The target is an EthD family reductase from a Dehalococcoidia bacterium, possibly a single domain of the protein. Its binding site spans helices, strands and a loop.

Target sequence: MVDVPNRGGHRRGATMVKLISLVYRKRGVSDADFYGYWRDTHGPLVARTIPFAKRYVQNHPLQWTGFTYDADGIVEMWFDTEDHVRAYLEWRNTAGARDLKEDEDRFQDFRKTRRFVVREHQFETTGRPWNAGAGLPHGAG

Starting minibinder sequence: MEELLREKARRFSEVEDAEEARRVAREIVEELLDSVEFDDLVDAIYDAVRRAGIEEITYQDIYDIAFEVAFNR

Here is the predicted structure of the unmutated complex.
Amino acid sequence: MVDVPNRGGHRRGATMVKLISLVYRKRGVSDADFYGYWRDTHGPLVARTIPFAKRYVQNHPLQWTGFTYDADGIVEMWFDTEDHVRAYLEWRNTAGARDLKEDEDRFQDFRKTRRFVVREHQFETTGRPWNAGAGLPHGAG
Amino acid sequence: MEELLREKARRFSEVEDAEEARRVAREIVEELLDSVEFDDLVDAIYDAVRRAGIEEITYQDIYDIAFEVAFNR
Repeated sequence: MVDVPNRGGHRRGATMVKLISLVYRKRGVSDADFYGYWRDTHGPLVARTIPFAKRYVQNHPLQWTGFTYDADGIVEMWFDTEDHVRAYLEWRNTAGARDLKEDEDRFQDFRKTRRFVVREHQFETTGRPWNAGAGLPHGAG
Repeated sequence: MEELLREKARRFSEVEDAEEARRVAREIVEELLDSVEFDDLVDAIYDAVRRAGIEEITYQDIYDIAFEVAFNR
């Protein structure tokens, strides 16, 4: 009766498998051309072409003065199981993936790209409100 | 370890087309993935493919082969 939430729920509620790719701009391609092509041309091709993935997301970094990110972007793909990731990876080594991989090569520097296959572990935040009027301490260490 | 990589890489000299080169690359990955760090293995295989003059195989192709093999272990 007291066996309630969280008994094994962590495994059931949170476990999809995600493929993460670090993406780098090809040398000689401007930022505008890279992000525009990725979003407007490549993204739709990926979405209509890749098998097995339940979700595909591109993360385009916000630009900050004086800061340089390690990667130029991050791709995330969600799969129901590890076997679906295996099937996707096998598909990439077939002729069926040729058009997609040629398109990747038009704008990405794949020599730098690295991939991670991960499980997500989600935690609910408390939702602590931010006090919009709070000031930062002046110059104190 | 370098000698083993060099020995296996000689197989690319006898390859007739890209399809055969991909098979050889996969075999080398299967044989050496437990002995050589992943990134070093990919780099070495790609260098061997280039030295053999096999222009249609990209770095991406070698990486994809190695990543699939590693994940399926």

On the target, Val85, Leu89, Phe110 and Val117 provide nonpolar surface among basic residues (Arg86, Arg92, Lys101, Arg111, Arg114, Arg115) and acidic ones (Glu82, Glu90, Glu104, Asp105). The binder meets them mainly through helix 4, with help from helix 3. All structures and binding changes here are computational predictions, not observations. Each round modifies the best design so far, called the reference, and is compared with it.

The first round changes aspartate 64 to tyrosine in helix 4, where the aspartate forms salt bridges with target Arg92, Lys101 and Arg115. With this substitution, predicted binding weakens. The tyrosine lies against target Leu89, Arg92 and Phe110 and hydrogen-bonds to Arg115, which apparently cannot make up for removing a negative charge from a basic cluster.

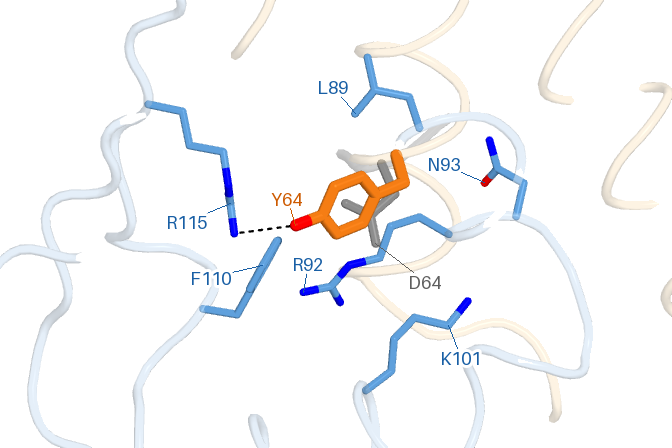
Aspartate 64 to tyrosine near target Arg92, Lys101 and Arg115, with the old side chain gray, the new one orange and target residues blue. Each close-up shows one of several predicted models, with close polar atoms joined by dashes; the text goes by what most predictions agree on, which may be fewer bonds.

Next comes glutamate 68 to leucine, also in helix 4. The glutamate touches target Leu89, hydrogen-bonds to Asn93 and sits close to the like-charged Glu90. The substitution makes the binder superior in predicted binding and enters the reference. Leucine rests against Glu90, so relief of charge repulsion is a likely cause.

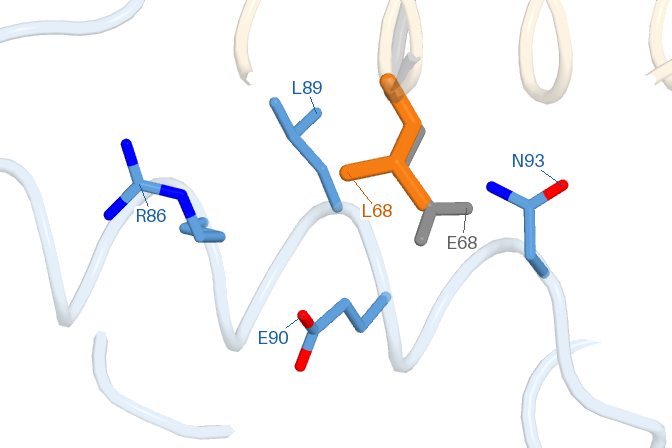
Glutamate 68 to leucine beside target Leu89, Glu90 and Asn93.

Consider aspartate 39 to glutamine together with aspartate 43 to alanine, both in helix 3. Asp39 forms a salt bridge with target Arg114, while Asp43 has no lasting contact. The pair improves modelled binding, and both are carried forward. Gln39 lies along Arg114 and Ala43 stays clear of the target, but this round cannot apportion the credit.

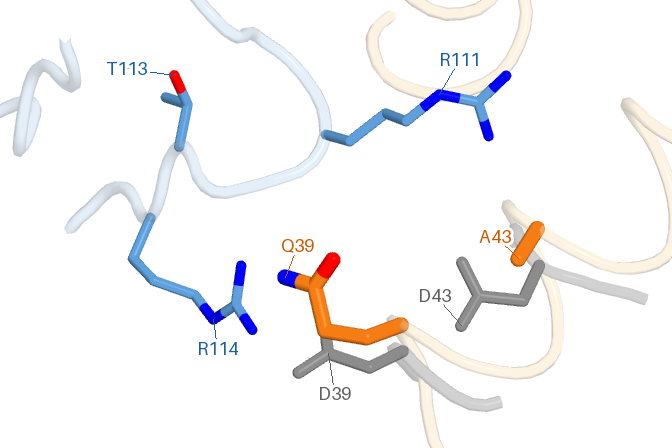
Aspartate 39 to glutamine and aspartate 43 to alanine, with target Thr113 and Arg114.

Phenylalanine 71 to tyrosine alters a ring near the end of helix 4 that covers target Val85, Arg86, Leu89 and Val117. The computed outcome is a loss. Tyrosine keeps these contacts and adds a hydrogen bond to target Glu82, which may not repay the cost of drawing its hydroxyl out of water.

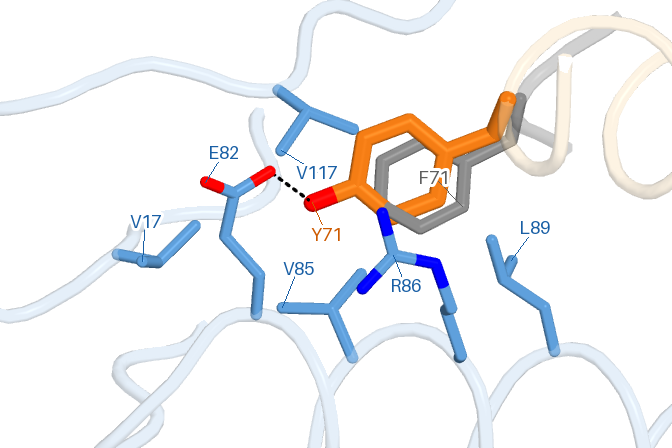
Phenylalanine 71 to tyrosine among target Glu82, Val85, Leu89 and Val117.

Glutamine 60 to tyrosine replaces a helix 4 amide that hydrogen-bonds to target Arg92, Asp105 and the Lys101 backbone. The predicted verdict is a severely impaired binder. Tyrosine reaches target Arg115 and keeps Arg92 but gives up Lys101 and Asp105, suggesting that the ring is too bulky for this polar niche.

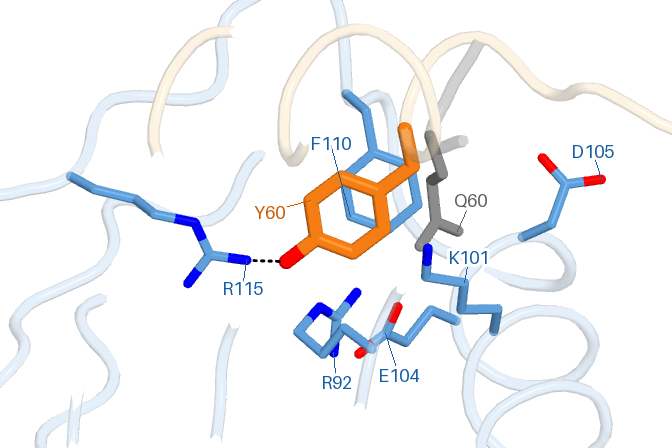
Glutamine 60 to tyrosine among target Arg92, Lys101, Asp105 and Arg115.

Phenylalanine 71 to alanine removes the ring from the target's patch around Val85 and Val117. Predicted binding is essentially unchanged, and the reference stands. Ala71 makes only a backbone hydrogen bond to target Arg86, but binder Phe67 now reaches target Leu19 and binder Leu68 reaches target Leu89. These neighbors may compensate.

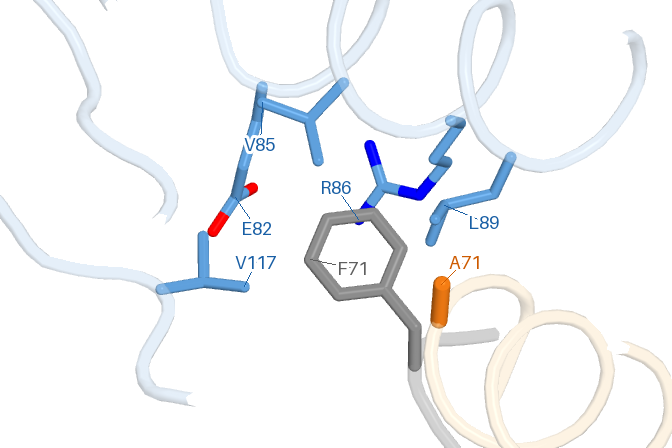
Phenylalanine 71 to alanine opposite target Val85, Arg86, Leu89 and Val117.

Tyrosine 59 to glutamate changes a helix 4 residue that leans on Arg111 in the target's loop. In modelled binding, the variant is far inferior to the reference. Glutamate forms a salt bridge with Arg111 and touches Phe110, but binder Tyr46 loses Arg111 and binder Gln60 loses its bond to target Arg92. The ring may support the surrounding interface in a way that a charge pair cannot.

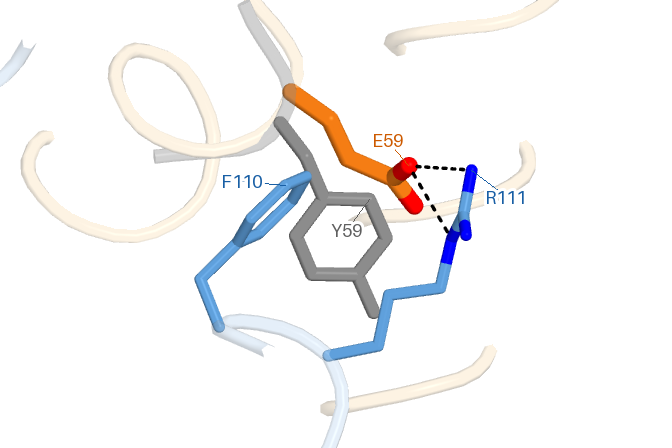
Tyrosine 59 to glutamate beside target Phe110 and Arg111.

Now take isoleucine 65 to tyrosine with phenylalanine 67 to tryptophan, both in helix 4. The Ile65 backbone hydrogen-bonds to target Asn93, and Phe67 contacts target Leu89, Arg115 and Val117. Together they worsen predicted binding. Tyr65 adds contact with Asn93, while Trp67 loses Val117. The larger ring may fit poorly, although either substitution could be responsible.

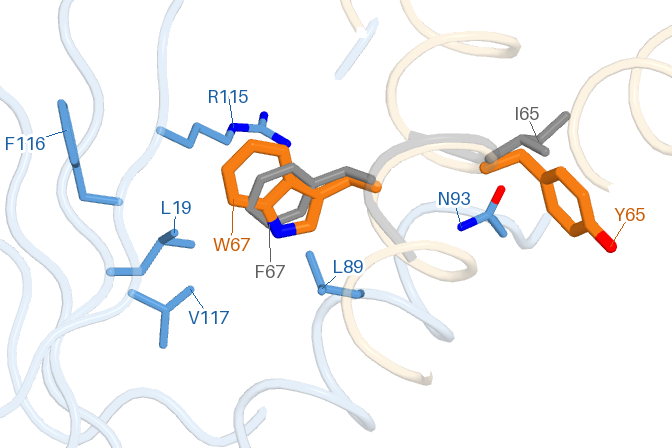
Isoleucine 65 to tyrosine and phenylalanine 67 to tryptophan, with target Leu89, Asn93, Arg115 and Val117.

Glutamine 39 to aspartate restores the original residue where glutamine lies along target Arg114, leaving Ala43 in place. Against the reference, the computed result is a loss. The salt bridge returns, but binder Tyr46 and Ile65 lose their target contacts. Glutamine thus has merit of its own, perhaps because a longer, neutral side chain seats helix 3 better.

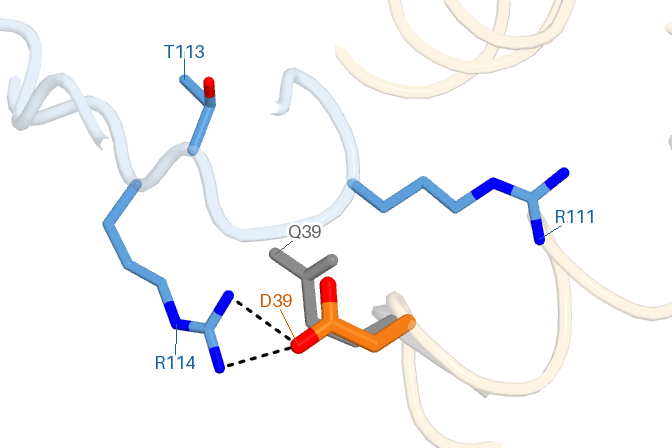
Glutamine 39 to aspartate near target Thr113 and Arg114.

Aspartate 61 to lysine reverses a helix 4 charge that pairs with target Lys101. The model reports a greatly impaired binder. The new lysine only grazes target Asn93 and Lys101, and repulsion has probably replaced attraction.

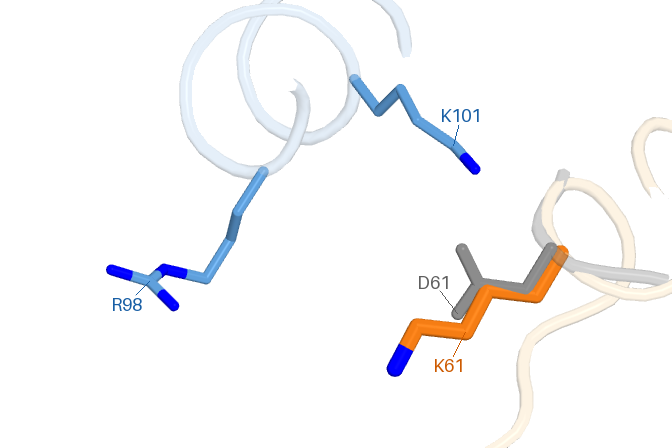
Aspartate 61 to lysine near target Arg98 and Lys101.

Phenylalanine 71 to methionine puts a flexible chain in place of the ring on target Val85, Arg86, Leu89 and Val117. Predicted binding weakens sharply. Methionine loses Leu89, and binder Gln60 loses target Arg92 and Glu104. Since alanine is tolerated here, lost contact area is an insufficient explanation, and the cause remains uncertain.

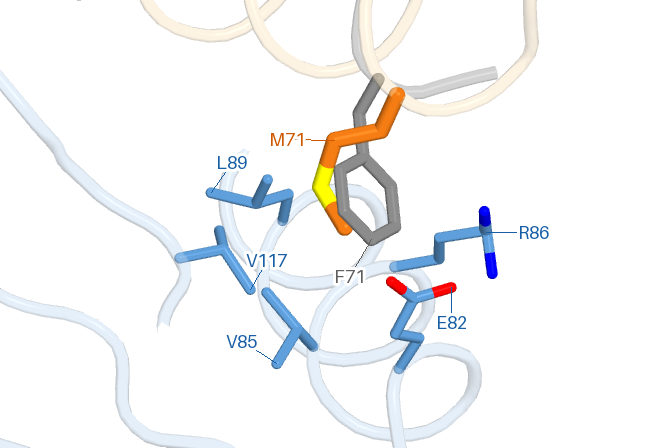
Phenylalanine 71 to methionine among target Val85, Arg86, Leu89 and Val117.

Aspartate 61 to glutamine neutralizes the partner of target Lys101. This makes the binder inferior in computed binding. Glutamine merely brushes target Asn93 and Lys101. Removing the charge costs less than reversing it, as expected if the salt bridge contributes.

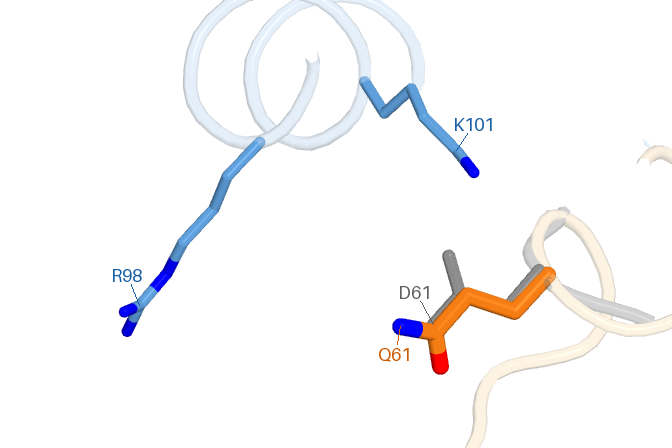
Aspartate 61 to glutamine near target Arg98 and Lys101.

Consider tyrosine 63 to arginine, at a helix 4 position whose ring rests on target Phe110 and Arg115. It greatly worsens predicted binding. Arginine makes only a hydrogen bond to the Phe110 backbone. Losing the ring and bringing positive charge toward the target's arginines probably both hurt.

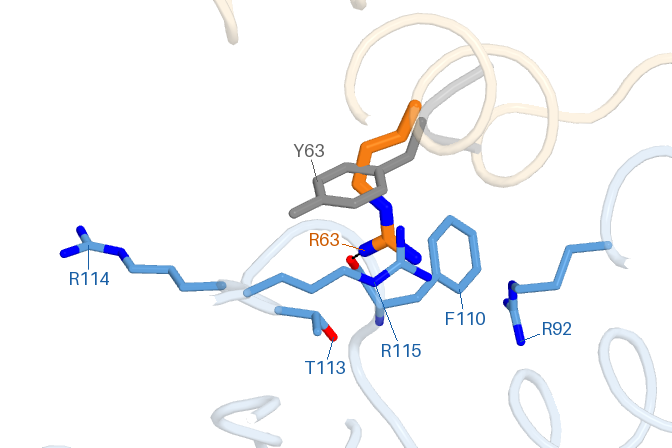
Tyrosine 63 to arginine near target Arg92, Phe110 and Arg115.

Glutamate 56 to glutamine affects a binder loop residue with no persistent target contact. The computed outcome is a wash, and the reference is retained. Glutamine also stays away from the target, which likely explains the indifference.

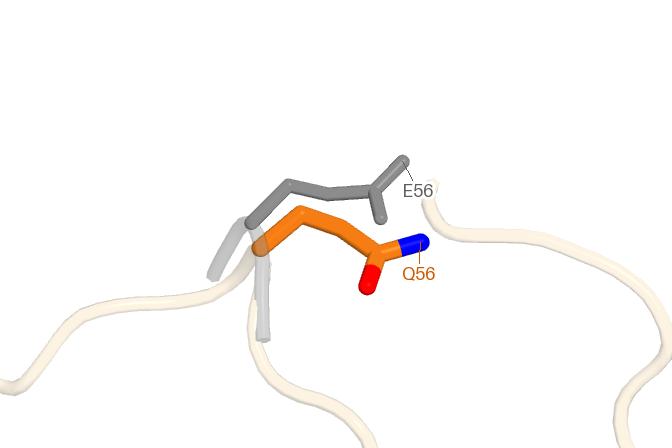
Glutamate 56 to glutamine, with no target residue close enough to show.

Asparagine 72 to serine shortens a side chain at the end of helix 4 that hydrogen-bonds to target Arg86. The predicted verdict is an impaired binder. Serine scarcely reaches Arg86 and is presumably too short to keep the bond.

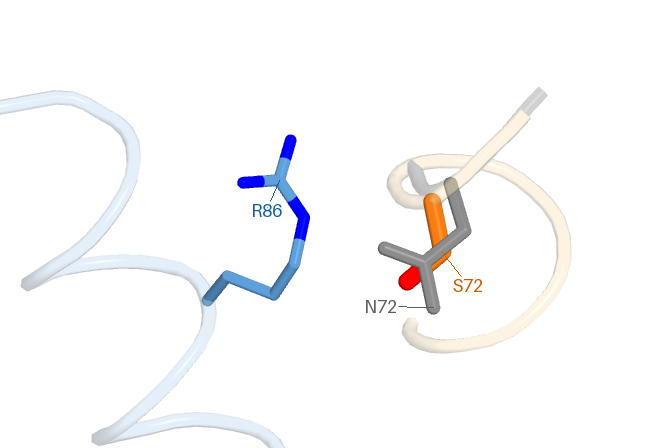
Asparagine 72 to serine beside target Arg86.

Glutamine 60 to asparagine shortens the amide that bonds to target Arg92, Asp105 and the Lys101 backbone. Predicted binding improves, and this variant becomes the reference. Asn60 hydrogen-bonds to target Arg92, Glu104 and Asp105, while binder Gln39 and Tyr63 gain bonds to the backbone of target Thr113. The shorter amide seems to fit the charged niche better and may let the binder settle against the loop.

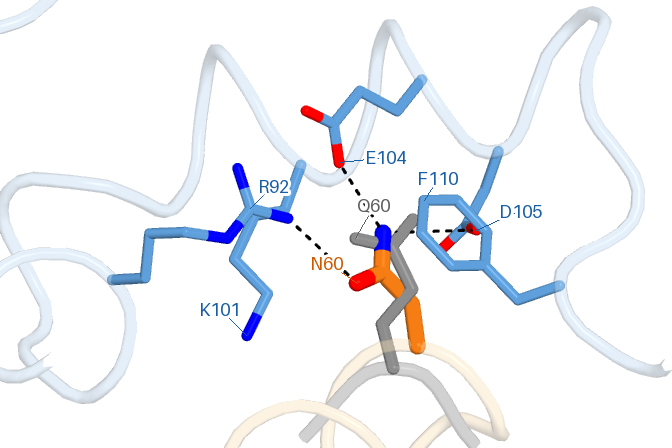
Glutamine 60 to asparagine among target Arg92, Lys101, Glu104 and Asp105.

Leucine 68 to valine shortens the side chain resting on target Glu90. The variant is inferior in modelled binding. Valine touches both Leu89 and Glu90, but binder Gln39 loses its bond to target Thr113 and binder Asn60 loses target Lys101. The local contacts do not explain the decline, though valine's lower helix propensity may contribute.

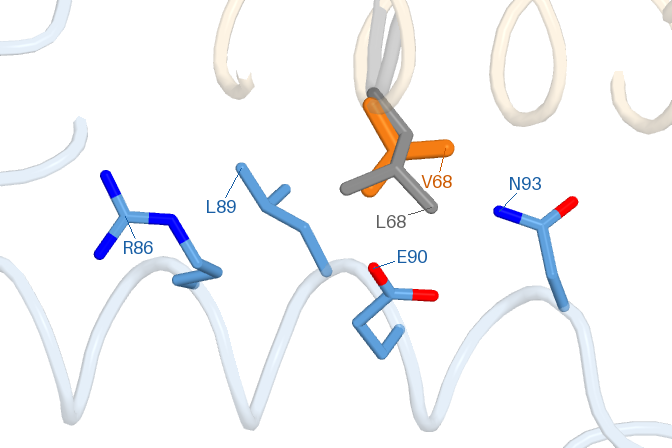
Leucine 68 to valine beside target Leu89 and Glu90.

Take next tyrosine 46 to phenylalanine in helix 3 with asparagine 60 to serine. Tyr46 only skims target Arg111, whereas Asn60 bonds to target Arg92, Glu104 and Asp105. The pair greatly worsens predicted binding. Phe46 settles against Arg111, and Ser60 retains only contact with target Phe110. The lost hydrogen bonds are a plausible cause, but neither substitution is tested alone.

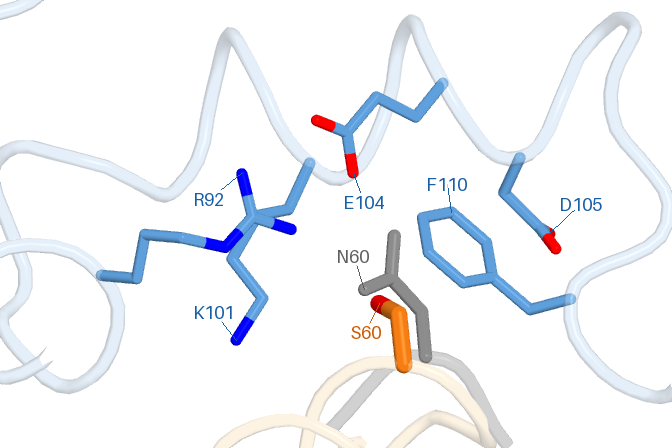
Asparagine 60 to serine among target Arg92, Glu104, Asp105 and Phe110.

Glutamine 39 to histidine is paired with tyrosine 63 to phenylalanine. Both old residues hydrogen-bond to the backbone of target Thr113, with Gln39 also bonding to Arg114 and Tyr63 to the Arg115 backbone. The computed outcome is roughly even, so neither substitution is kept. His39 lies against target Arg114, and Phe63 against target Phe110 and Arg115. Ring contacts may replace the lost bonds, or the two effects may cancel.

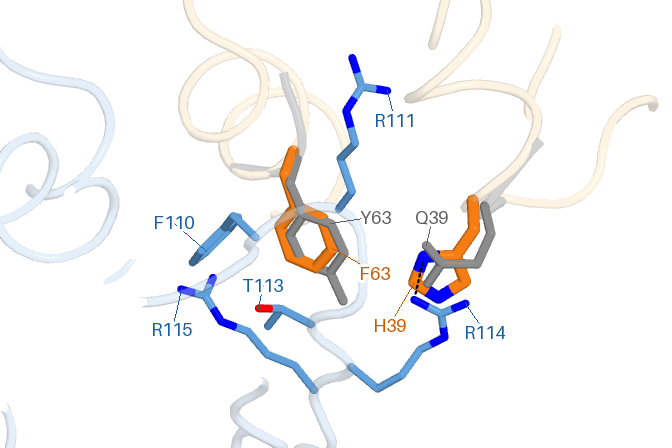
Glutamine 39 to histidine and tyrosine 63 to phenylalanine, with target Phe110, Thr113, Arg114 and Arg115.

The best design overall combines aspartate 39 to glutamine, aspartate 43 to alanine, glutamine 60 to asparagine and glutamate 68 to leucine. It is predicted to bind far better than the starting design, and its interface is modelled with confidence.

Final sequence: MEELLREKARRFSEVEDAEEARRVAREIVEELLDSVEFQDLVAAIYDAVRRAGIEEITYNDIYDIAFLVAFNR

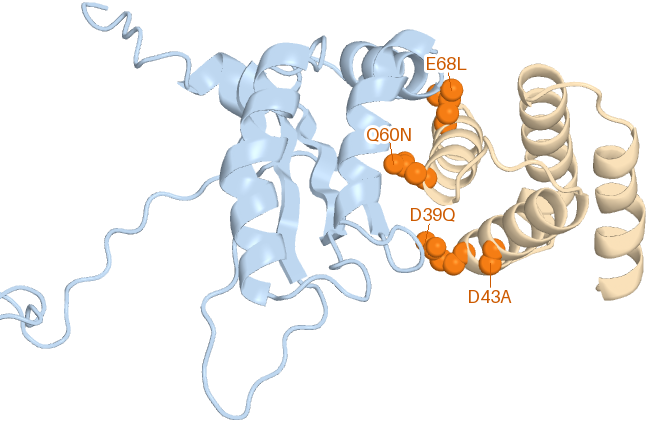
The final complex, with the target pale blue, the binder pale orange and the side chains that differ from the start as orange spheres.

For this target, the predictions favor an interface carried by helix 4, with a polar core. Binder Asp61 and Asp64 supply negative charge to the target's Arg92, Lys101 and Arg115 cluster, while a compact amide at binder position 60 links target Arg92, Glu104 and Asp105. Around this core they favor aromatic rings at binder positions 59 and 63, leucine at 68 opposite target Glu90, asparagine at 72 to reach target Arg86, and glutamine over aspartate at 39. Binder Phe67 and Phe71 cover the target's nonpolar patch, although alanine is tolerated at 71.

The predictions disfavor positive charge at binder positions 61 and 63, tyrosine at 60 or 64, glutamate or valine at 68, and tyrosine or methionine at 71. They also caution against giving every target arginine an acidic partner, since neutral side chains fare better opposite Arg111 and Arg114 even when a salt bridge can form.